# Mutations in a minibinder against an Amycolatopsis ATPase domain

The target was a histidine kinase/HSP90-like ATPase domain-containing protein from Amycolatopsis.

Target sequence: MPLLGAPHLAGLRRHLRELLGGEDEEAVARALVVVDTLASLACRHAHPPFTVRLRYAEGVSLRAEIRELRCGTLPGHAALRLPLHILDCLARTWCVDLQDHHGVLVAEVDLAG

Starting minibinder: PDEFDPNEPPDPRAPLDIDLFVTFDRRGRISRIAITIRAVRSGRRLAAVFPPGSRETVASVLARYRRALA

Predicted structure:
């Protein structure tokens, strides 16, 4: 049972593994870590209900997005230092856009190798 | 909903663009899953929504969609 993280994230990991079932195993591992990173930030800093949005182009890429981040709990990028380091290591690209009332965090993972 | 292009031969391996939306409620539980599948060449799409407790999975929806495109 690979459910040692936050309980509400186990379902997300399961659905993501089902979605990416035909992809390279190392690419799936990177995608799981990137999506876990975004979802963990959302659990702490998003306005519930929140949606993890995944755009999957088979054999090409996975883009993950959270739009419901609370700007008051993310002053600048200080709270994102460790999560953004993880994204730097594993994502092809990522971006943060902090708007007046809703922040957006996006990350993209290459699946093609 | 869009249908297959009847003049295009079916290709069960044609690439798909897939959007998956996983919504979490106030208690941190998954309350909704929505999937949108788009055939890259034709732009045709299919959408499905899973309520909590649905027996349907992401894999079963994808399998049905691929059979419909074949």
């Amino acid at each position: 049972m690979p459910l040692l993280g936050a309980p509400h994230l186990a379902g997300l990991r399961r659905h993501l593994r089902e979605l990416l079932g035909g992809e390279d195993e190392e690419a799936v591992a990177r995608a799981l870590v990137v999506v876990d990173t975004l979802a963990s930030l959302a659990c702490r800093h998003a306005h519930p209900p929140f949606t993890v949005r995944l755009r999957y182009a088979e054999g090409v890429s996975l883009r993950a997005e959270i739009r419901e981040l609370r700007c008051g709990t993310l002053p600048g990028h200080a709270a994102l230092r460790l999560p953004l380091h993880i994204l730097d290591c594993l994502a092809r690209t990522w971006c943060v856009d902090l708007q007046d009332h809703h922040g957006v965090l996006v990350a993209e993972v290459d699946l093609a190798g | 909903p869009d249908e297959f292009d009847p003049n295009e031969p079916p290709d069960p391996r044609a690439p798909l663009d897939i959007d998956l939306f996983v919504t979490f409620d106030r208690r941190g539980r998954i309350s909704r899953i929505a999937i949108t599948i788009r055939a890259v060449r034709s732009g045709r799409r299919l959408a499905a929504v899973f309520p909590p407790g649905s027996r349907e999975t992401v894999a079963s929806v994808l399998a049905r969609y691929r059979r419909a495109l074949a």

All structures and binding effects here were computed, not measured, so experiments might show otherwise.

## The target helix and the neighboring strand

T57W was predicted to be unfavorable for binding, and the starting sequence remained the working design. Binder Thr57, in a loop, only grazed target Glu18, whereas tryptophan lay against target His15 and hydrogen-bonded to it. However, binder Leu20 lost contact with target Leu19, and binder Val58 lost its backbone hydrogen bond to target Glu18. The bulky ring may have displaced its neighbors.

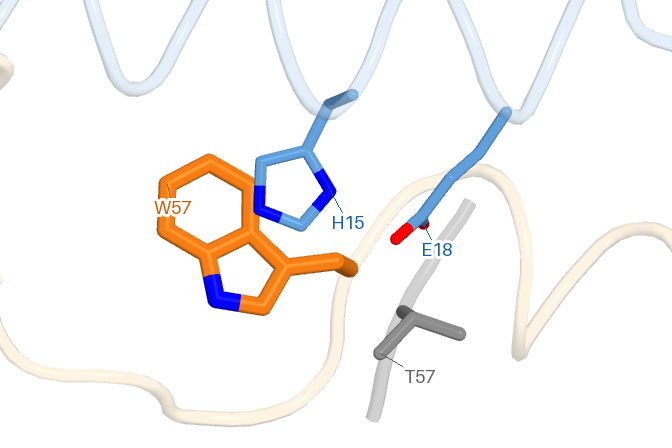
T57W beside target His15 and Glu18, with the old side chain gray, the new one orange and target residues blue. Here and below, any dashes link polar atoms that lie close in one sampled model; the text goes by what most predictions agree on, which may be fewer bonds.

With A59G, the binder was expected to bind much as before, and the mutation was not kept. Alanine in the binder helix had little contact with target Glu18. Glycine formed a backbone hydrogen bond to that residue, with no evident benefit.

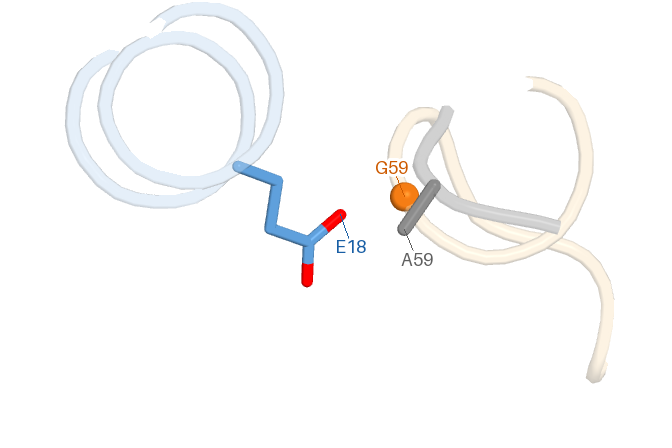
A59G beside target Glu18.

According to the prediction, L16E with L20Q made the binder far worse at holding the target. In the binder's first strand, Leu16 had packed and paired backbones with target Glu58; glutamate replaced this with a close approach of negative charges. Binder Gln20 stayed paired with target Leu54 but no longer touched target Leu19. Repulsion was a plausible cause, although neither mutation was tested alone.

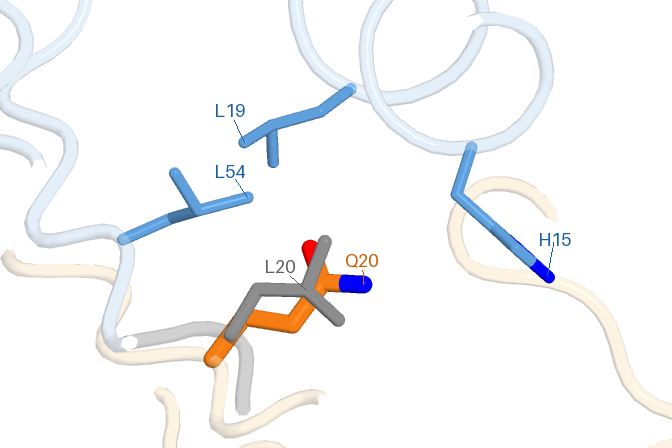
L20Q with target His15, Leu19 and Leu54.

The computed effect of L20P on binding was strongly unfavorable. Binder Leu20 had rested against target Leu19 and Leu54 and paired with the latter's backbone, while the mutant could not be placed reliably. Proline lacks an amide hydrogen and fits strands poorly, so it probably disrupted the pairing.

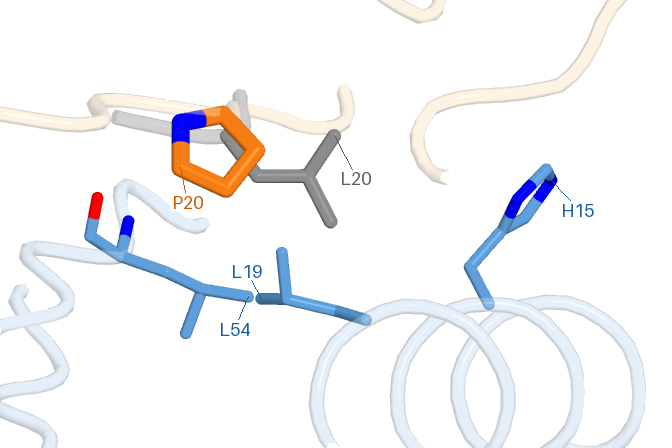
L20P with target His15, Leu19 and Leu54.

With F24W and I33M, modelled binding stayed about the same, and neither was retained. At the end of the binder's first strand, Trp24 kept phenylalanine's contacts with target His8, Leu12, Phe50 and Val52 and also reached target Leu9. In the second strand, binder Met33 leaned on target His15 as isoleucine had. The larger aromatic ring appeared to fit without offering an advantage.

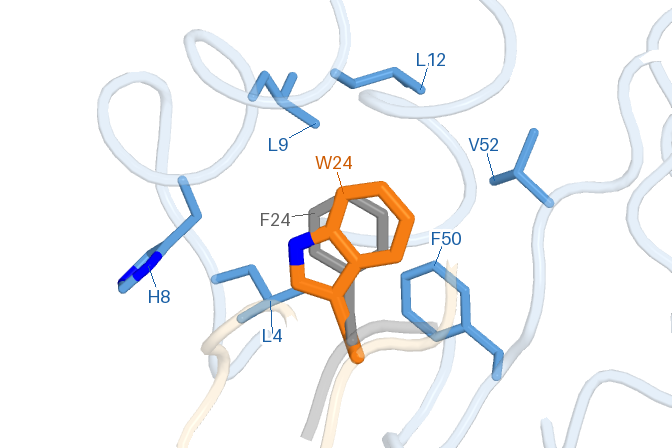
F24W among target Leu4, His8, Leu9, Leu12, Phe50 and Val52.

In the prediction, L20N left the binder no better or worse at holding the target, and leucine stayed. Asparagine preserved the packing against target Leu19 and Leu54 and the strand pairing, and added hydrogen bonds to target His15 and the Leu54 backbone. Losses elsewhere, including the salt bridge from binder Asp19 to target Arg55, may have offset these gains.

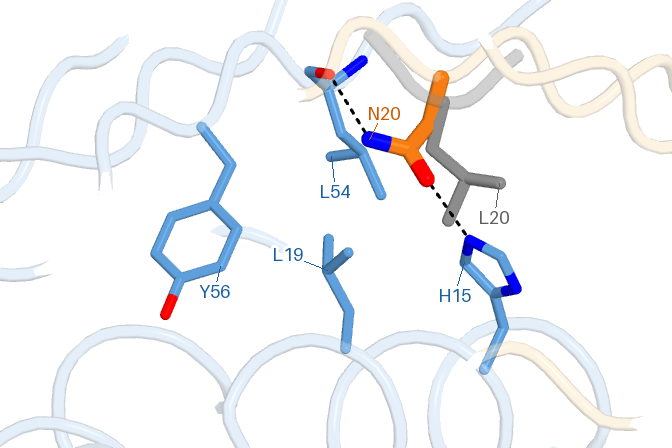
L20N with target His15, Leu19, Leu54 and Tyr56.

D17P with L20Y was predicted to be strongly unfavorable. Binder Asp17 had only skimmed the target, while Pro17 touched target Arg55. Binder Tyr20 kept leucine's contacts and added a hydrogen bond to target His15. Yet binder Leu16 lost its hold on target Glu58, suggesting that proline distorted the start of the strand, though tyrosine's bulk could also have contributed.

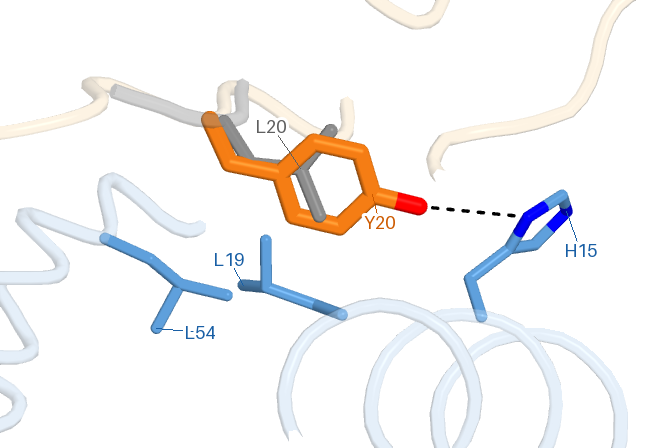
L20Y with target His15, Leu19 and Leu54.

With I33N, the binder was expected to bind the target more avidly, and this candidate became the working design. Isoleucine had simply rested against target His15; asparagine also hydrogen-bonded to it, and binder Val22 gained contact with the same ring. A small amide may suit this polar residue. The gain came despite lost contacts between binder Asp19, Leu20 and Phe24 and target Arg55, Leu19 and His8, respectively.

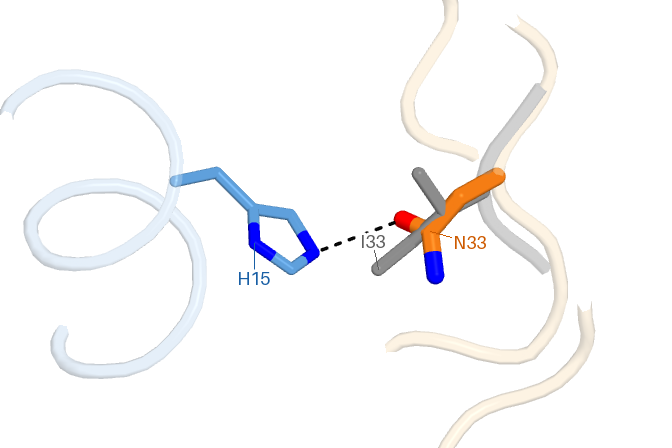
I33N beside target His15.

## The paired strand and its flanking loops

According to the model, R27S made no real difference to the binder's hold, and it was set aside. Binder Arg27, in the loop after the first strand, had brushed target Met1, Leu3 and His8, and serine made no lasting contact. There was apparently little to lose.

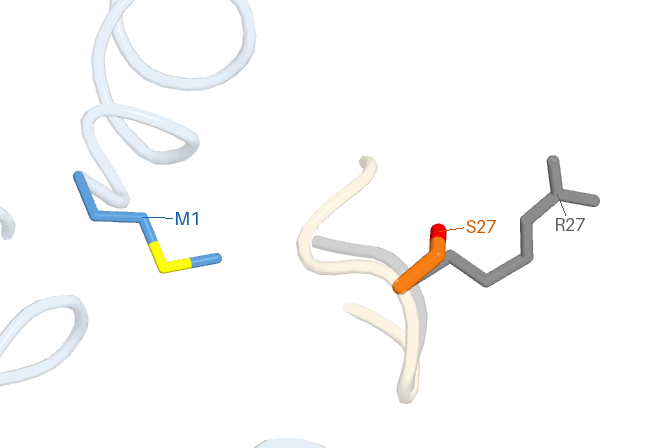
R27S near target Met1.

The predicted effect of D17E with D19L was favorable, and both joined I33N in the working design. Unlike the shorter aspartate, binder Glu17 formed a salt bridge with target Arg55 and packed against target Ala57. Binder position 19 exchanged a salt bridge with target Arg53 for leucine packing against target Arg55. Binder Glu8 also gained a salt bridge with target Arg63. Engaging both the charged tip and the aliphatic stem of target Arg55 may have helped, but the mutations' contributions could not be separated.

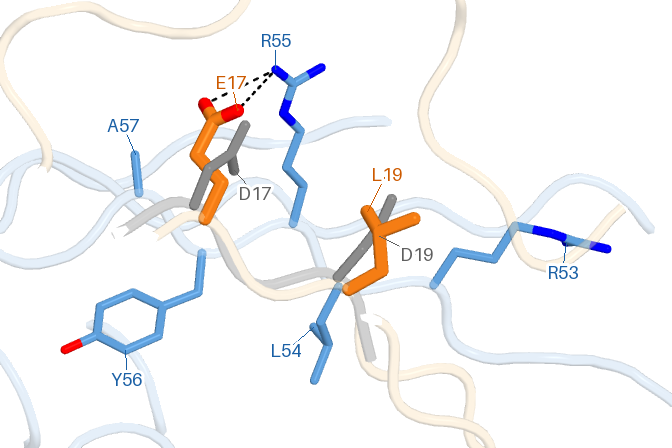
D17E and D19L with target Arg53, Leu54, Arg55, Tyr56 and Ala57.

With R13H and T23I, the binder was predicted to bind far less avidly. In the loop before the first strand, binder His13 lost arginine's contact with target Val60. Binder Ile23 touched target Thr51 but lacked the hydroxyl for threonine's hydrogen bond to it. Binder Glu8 also lost its salt bridges to target Arg55 and Arg63. A loosened loop, the missing hydrogen bond or both could have been responsible.

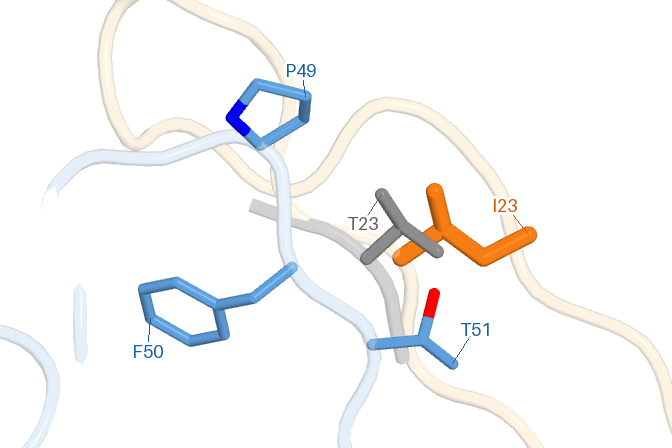
T23I with target Pro49, Phe50 and Thr51.

According to the prediction, I18D left the binder much less able to hold the target. Binder Ile18 had packed against target Leu19 and Tyr56 and paired with the tyrosine's backbone; the mutant had no dependable bound arrangement. Burying a carboxylate against these largely nonpolar side chains was probably too costly.

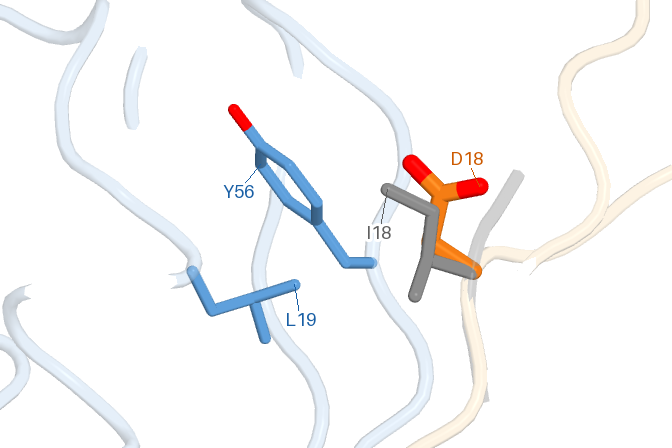
I18D with target Leu19 and Tyr56.

A59Y had essentially no effect on predicted binding and was not adopted. In this working design, binder Ala59 already touched target Glu18 and hydrogen-bonded to it through the backbone, and tyrosine did the same. Together with the glycine result, this suggested that side-chain size mattered little here.

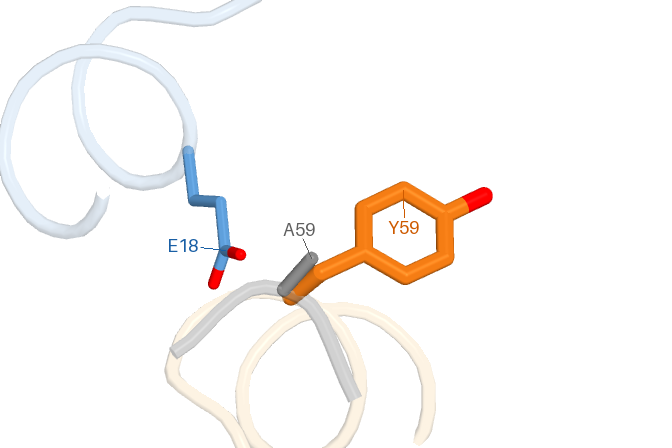
A59Y beside target Glu18.

With A14V and L16P, modelled binding became far weaker. Binder Val14 lost alanine's contacts with target Ala57 and Glu58, and binder Pro16 lost leucine's backbone pairing with that glutamate. Binder Glu8 and Arg13 also let go of their partners. Proline's inability to donate a hydrogen bond offered one explanation, and a poor fit of valine in the loop another.

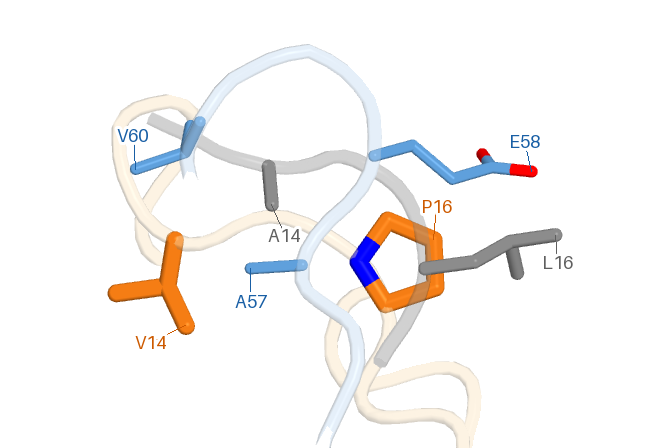
A14V and L16P with target Ala57, Glu58 and Val60.

## The nonpolar face and its rim

In the model, F4W with I30L made the binder worse at holding the target. Both lay in binder loops: Trp4 settled against target Arg55, which phenylalanine had scarcely reached, and Leu30 touched target Gly11 as isoleucine had. These contacts did not explain the decline.

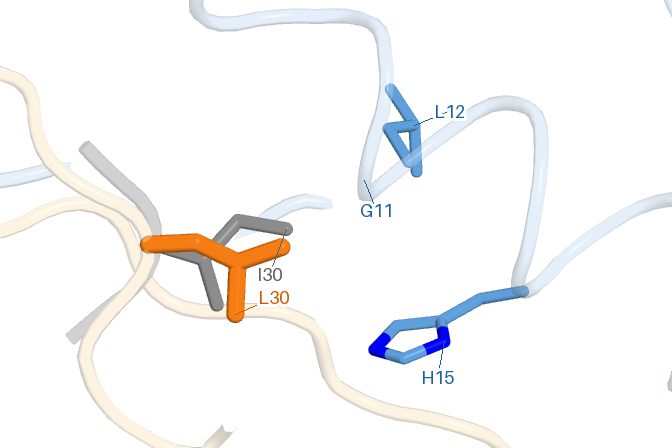
I30L with target Gly11, Leu12 and His15.

I18W with F21W was computed to be strongly unfavorable. Binder Trp18 retained isoleucine's contacts with target Leu19 and Tyr56 and added a hydrogen bond to target Glu58. Binder Trp21 covered target Thr51 and Arg53, like phenylalanine. However, binder Glu8 lost its salt bridges and binder Arg13 left target Val60, so the added bulk may have displaced the loop.

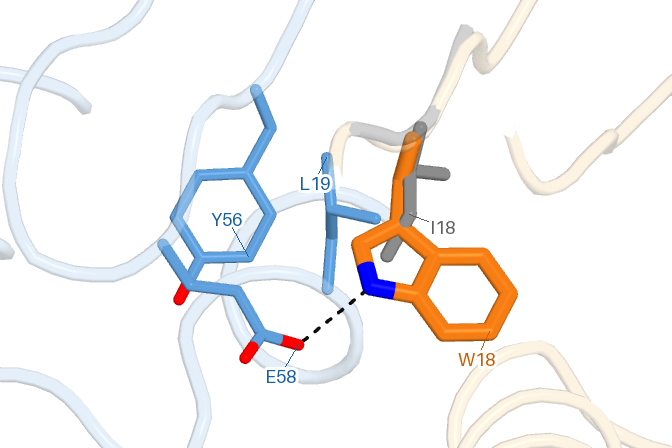
I18W with target Leu19, Tyr56 and Glu58.

With V22L and N33I, the binder was expected to bind about as before, and the working design was unchanged. Binder Leu22 kept valine's packing against target Leu12 and His15 and its pairing with target Val52. Restoring binder Ile33 removed the hydrogen bond to target His15. Because I33N alone had helped, either leucine compensated or asparagine mattered less in this background; the contacts did not settle which.

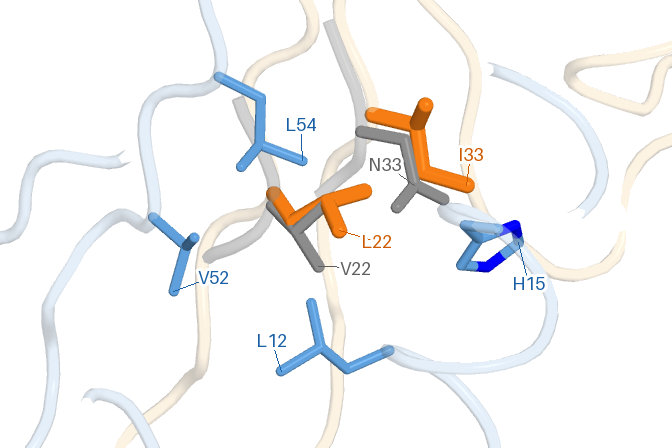
V22L and N33I with target Leu12, His15, Val52 and Leu54.

According to the prediction, L20D with R26L greatly weakened the binder's hold. Binder Leu20 had packed and paired with target Leu54, while binder Arg26 lay in a loop at the rim. The mutant's position was too uncertain to assign contacts. Since the similarly sized asparagine had been tolerated at position 20, aspartate's charge was a likely cause, though R26L could not be excluded.

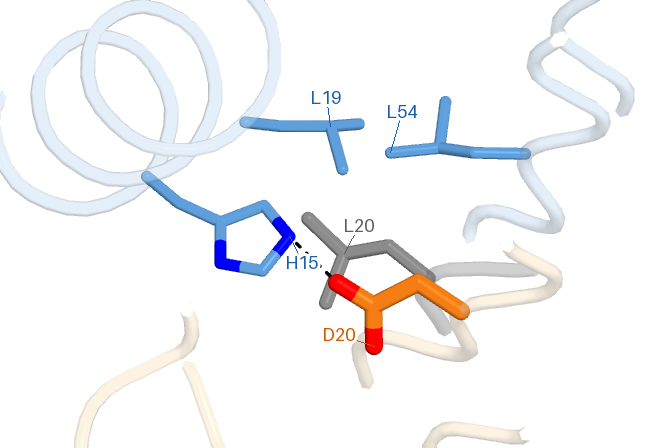
L20D with target His15, Leu19 and Leu54.

R26E with Y65F was predicted to be favorable, and both were kept. Binder Arg26 had lightly touched target Met1, Leu4 and Pro48, and glutamate only grazed the proline. Neither tyrosine nor phenylalanine at position 65, in the binder helix, made sustained contact with the target. The interface offered no explanation for the gain, and neither mutation could be credited alone.

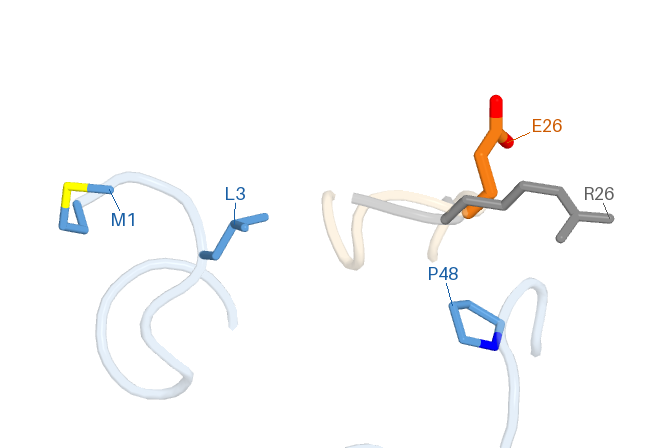
R26E near target Met1, Leu3 and Pro48.

## The interface as a whole

The best design carried D17E, D19L, R26E, I33N and Y65F. It was predicted to bind far better than the starting design, with a confidently modelled interface.

Final sequence: PDEFDPNEPPDPRAPLEILLFVTFDERGRISRNAITIRAVRSGRRLAAVFPPGSRETVASVLARFRRALA

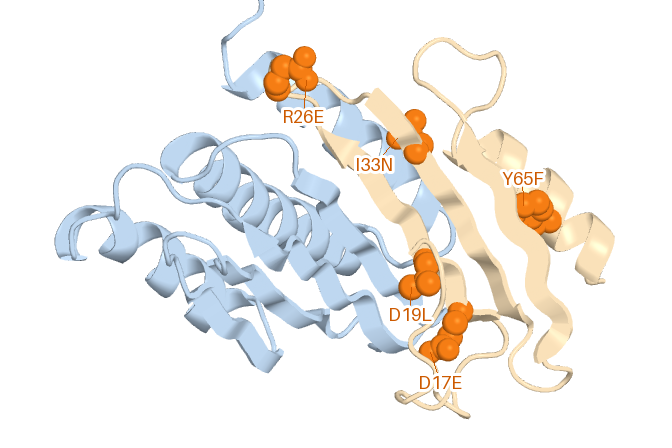
The final complex, with the target pale blue, the binder pale orange and side chains that differ from the start as orange spheres.

The predictions favored a binder strand whose positions 16, 18, 20, 22 and 24 paired with the backbone of target Glu58, Tyr56, Leu54, Val52 and Phe50, respectively. Moderately sized nonpolar side chains suited positions 16, 18, 20 and 22, with asparagine also tolerated at 20, and an aromatic ring suited 24. From this strand, binder Ile18 and Leu20 reached Leu19 on the target helix, while binder Val22 and Phe24 reached target Leu12.

Around this core, the predictions favored binder Glu17 and Leu19 together against target Arg55 and, in at least one background, binder Asn33 against target His15. The best design also kept binder Thr23 hydrogen-bonded to target Thr51, binder Glu8 bridged to target Arg55 and Arg63, and binder Arg13 and Ala14 against the target. Binder positions 27 and 59 tolerated the changes tried.

The clearest things to avoid, according to the predictions, were proline at binder position 20 and aspartate at 18. Paired mutations also cast suspicion on proline at 16 or 17, acidic residues at 16 or 20, and tryptophans at 18 and 21. New local contacts did not rescue candidates that disrupted the strand pairing or released the loop preceding it.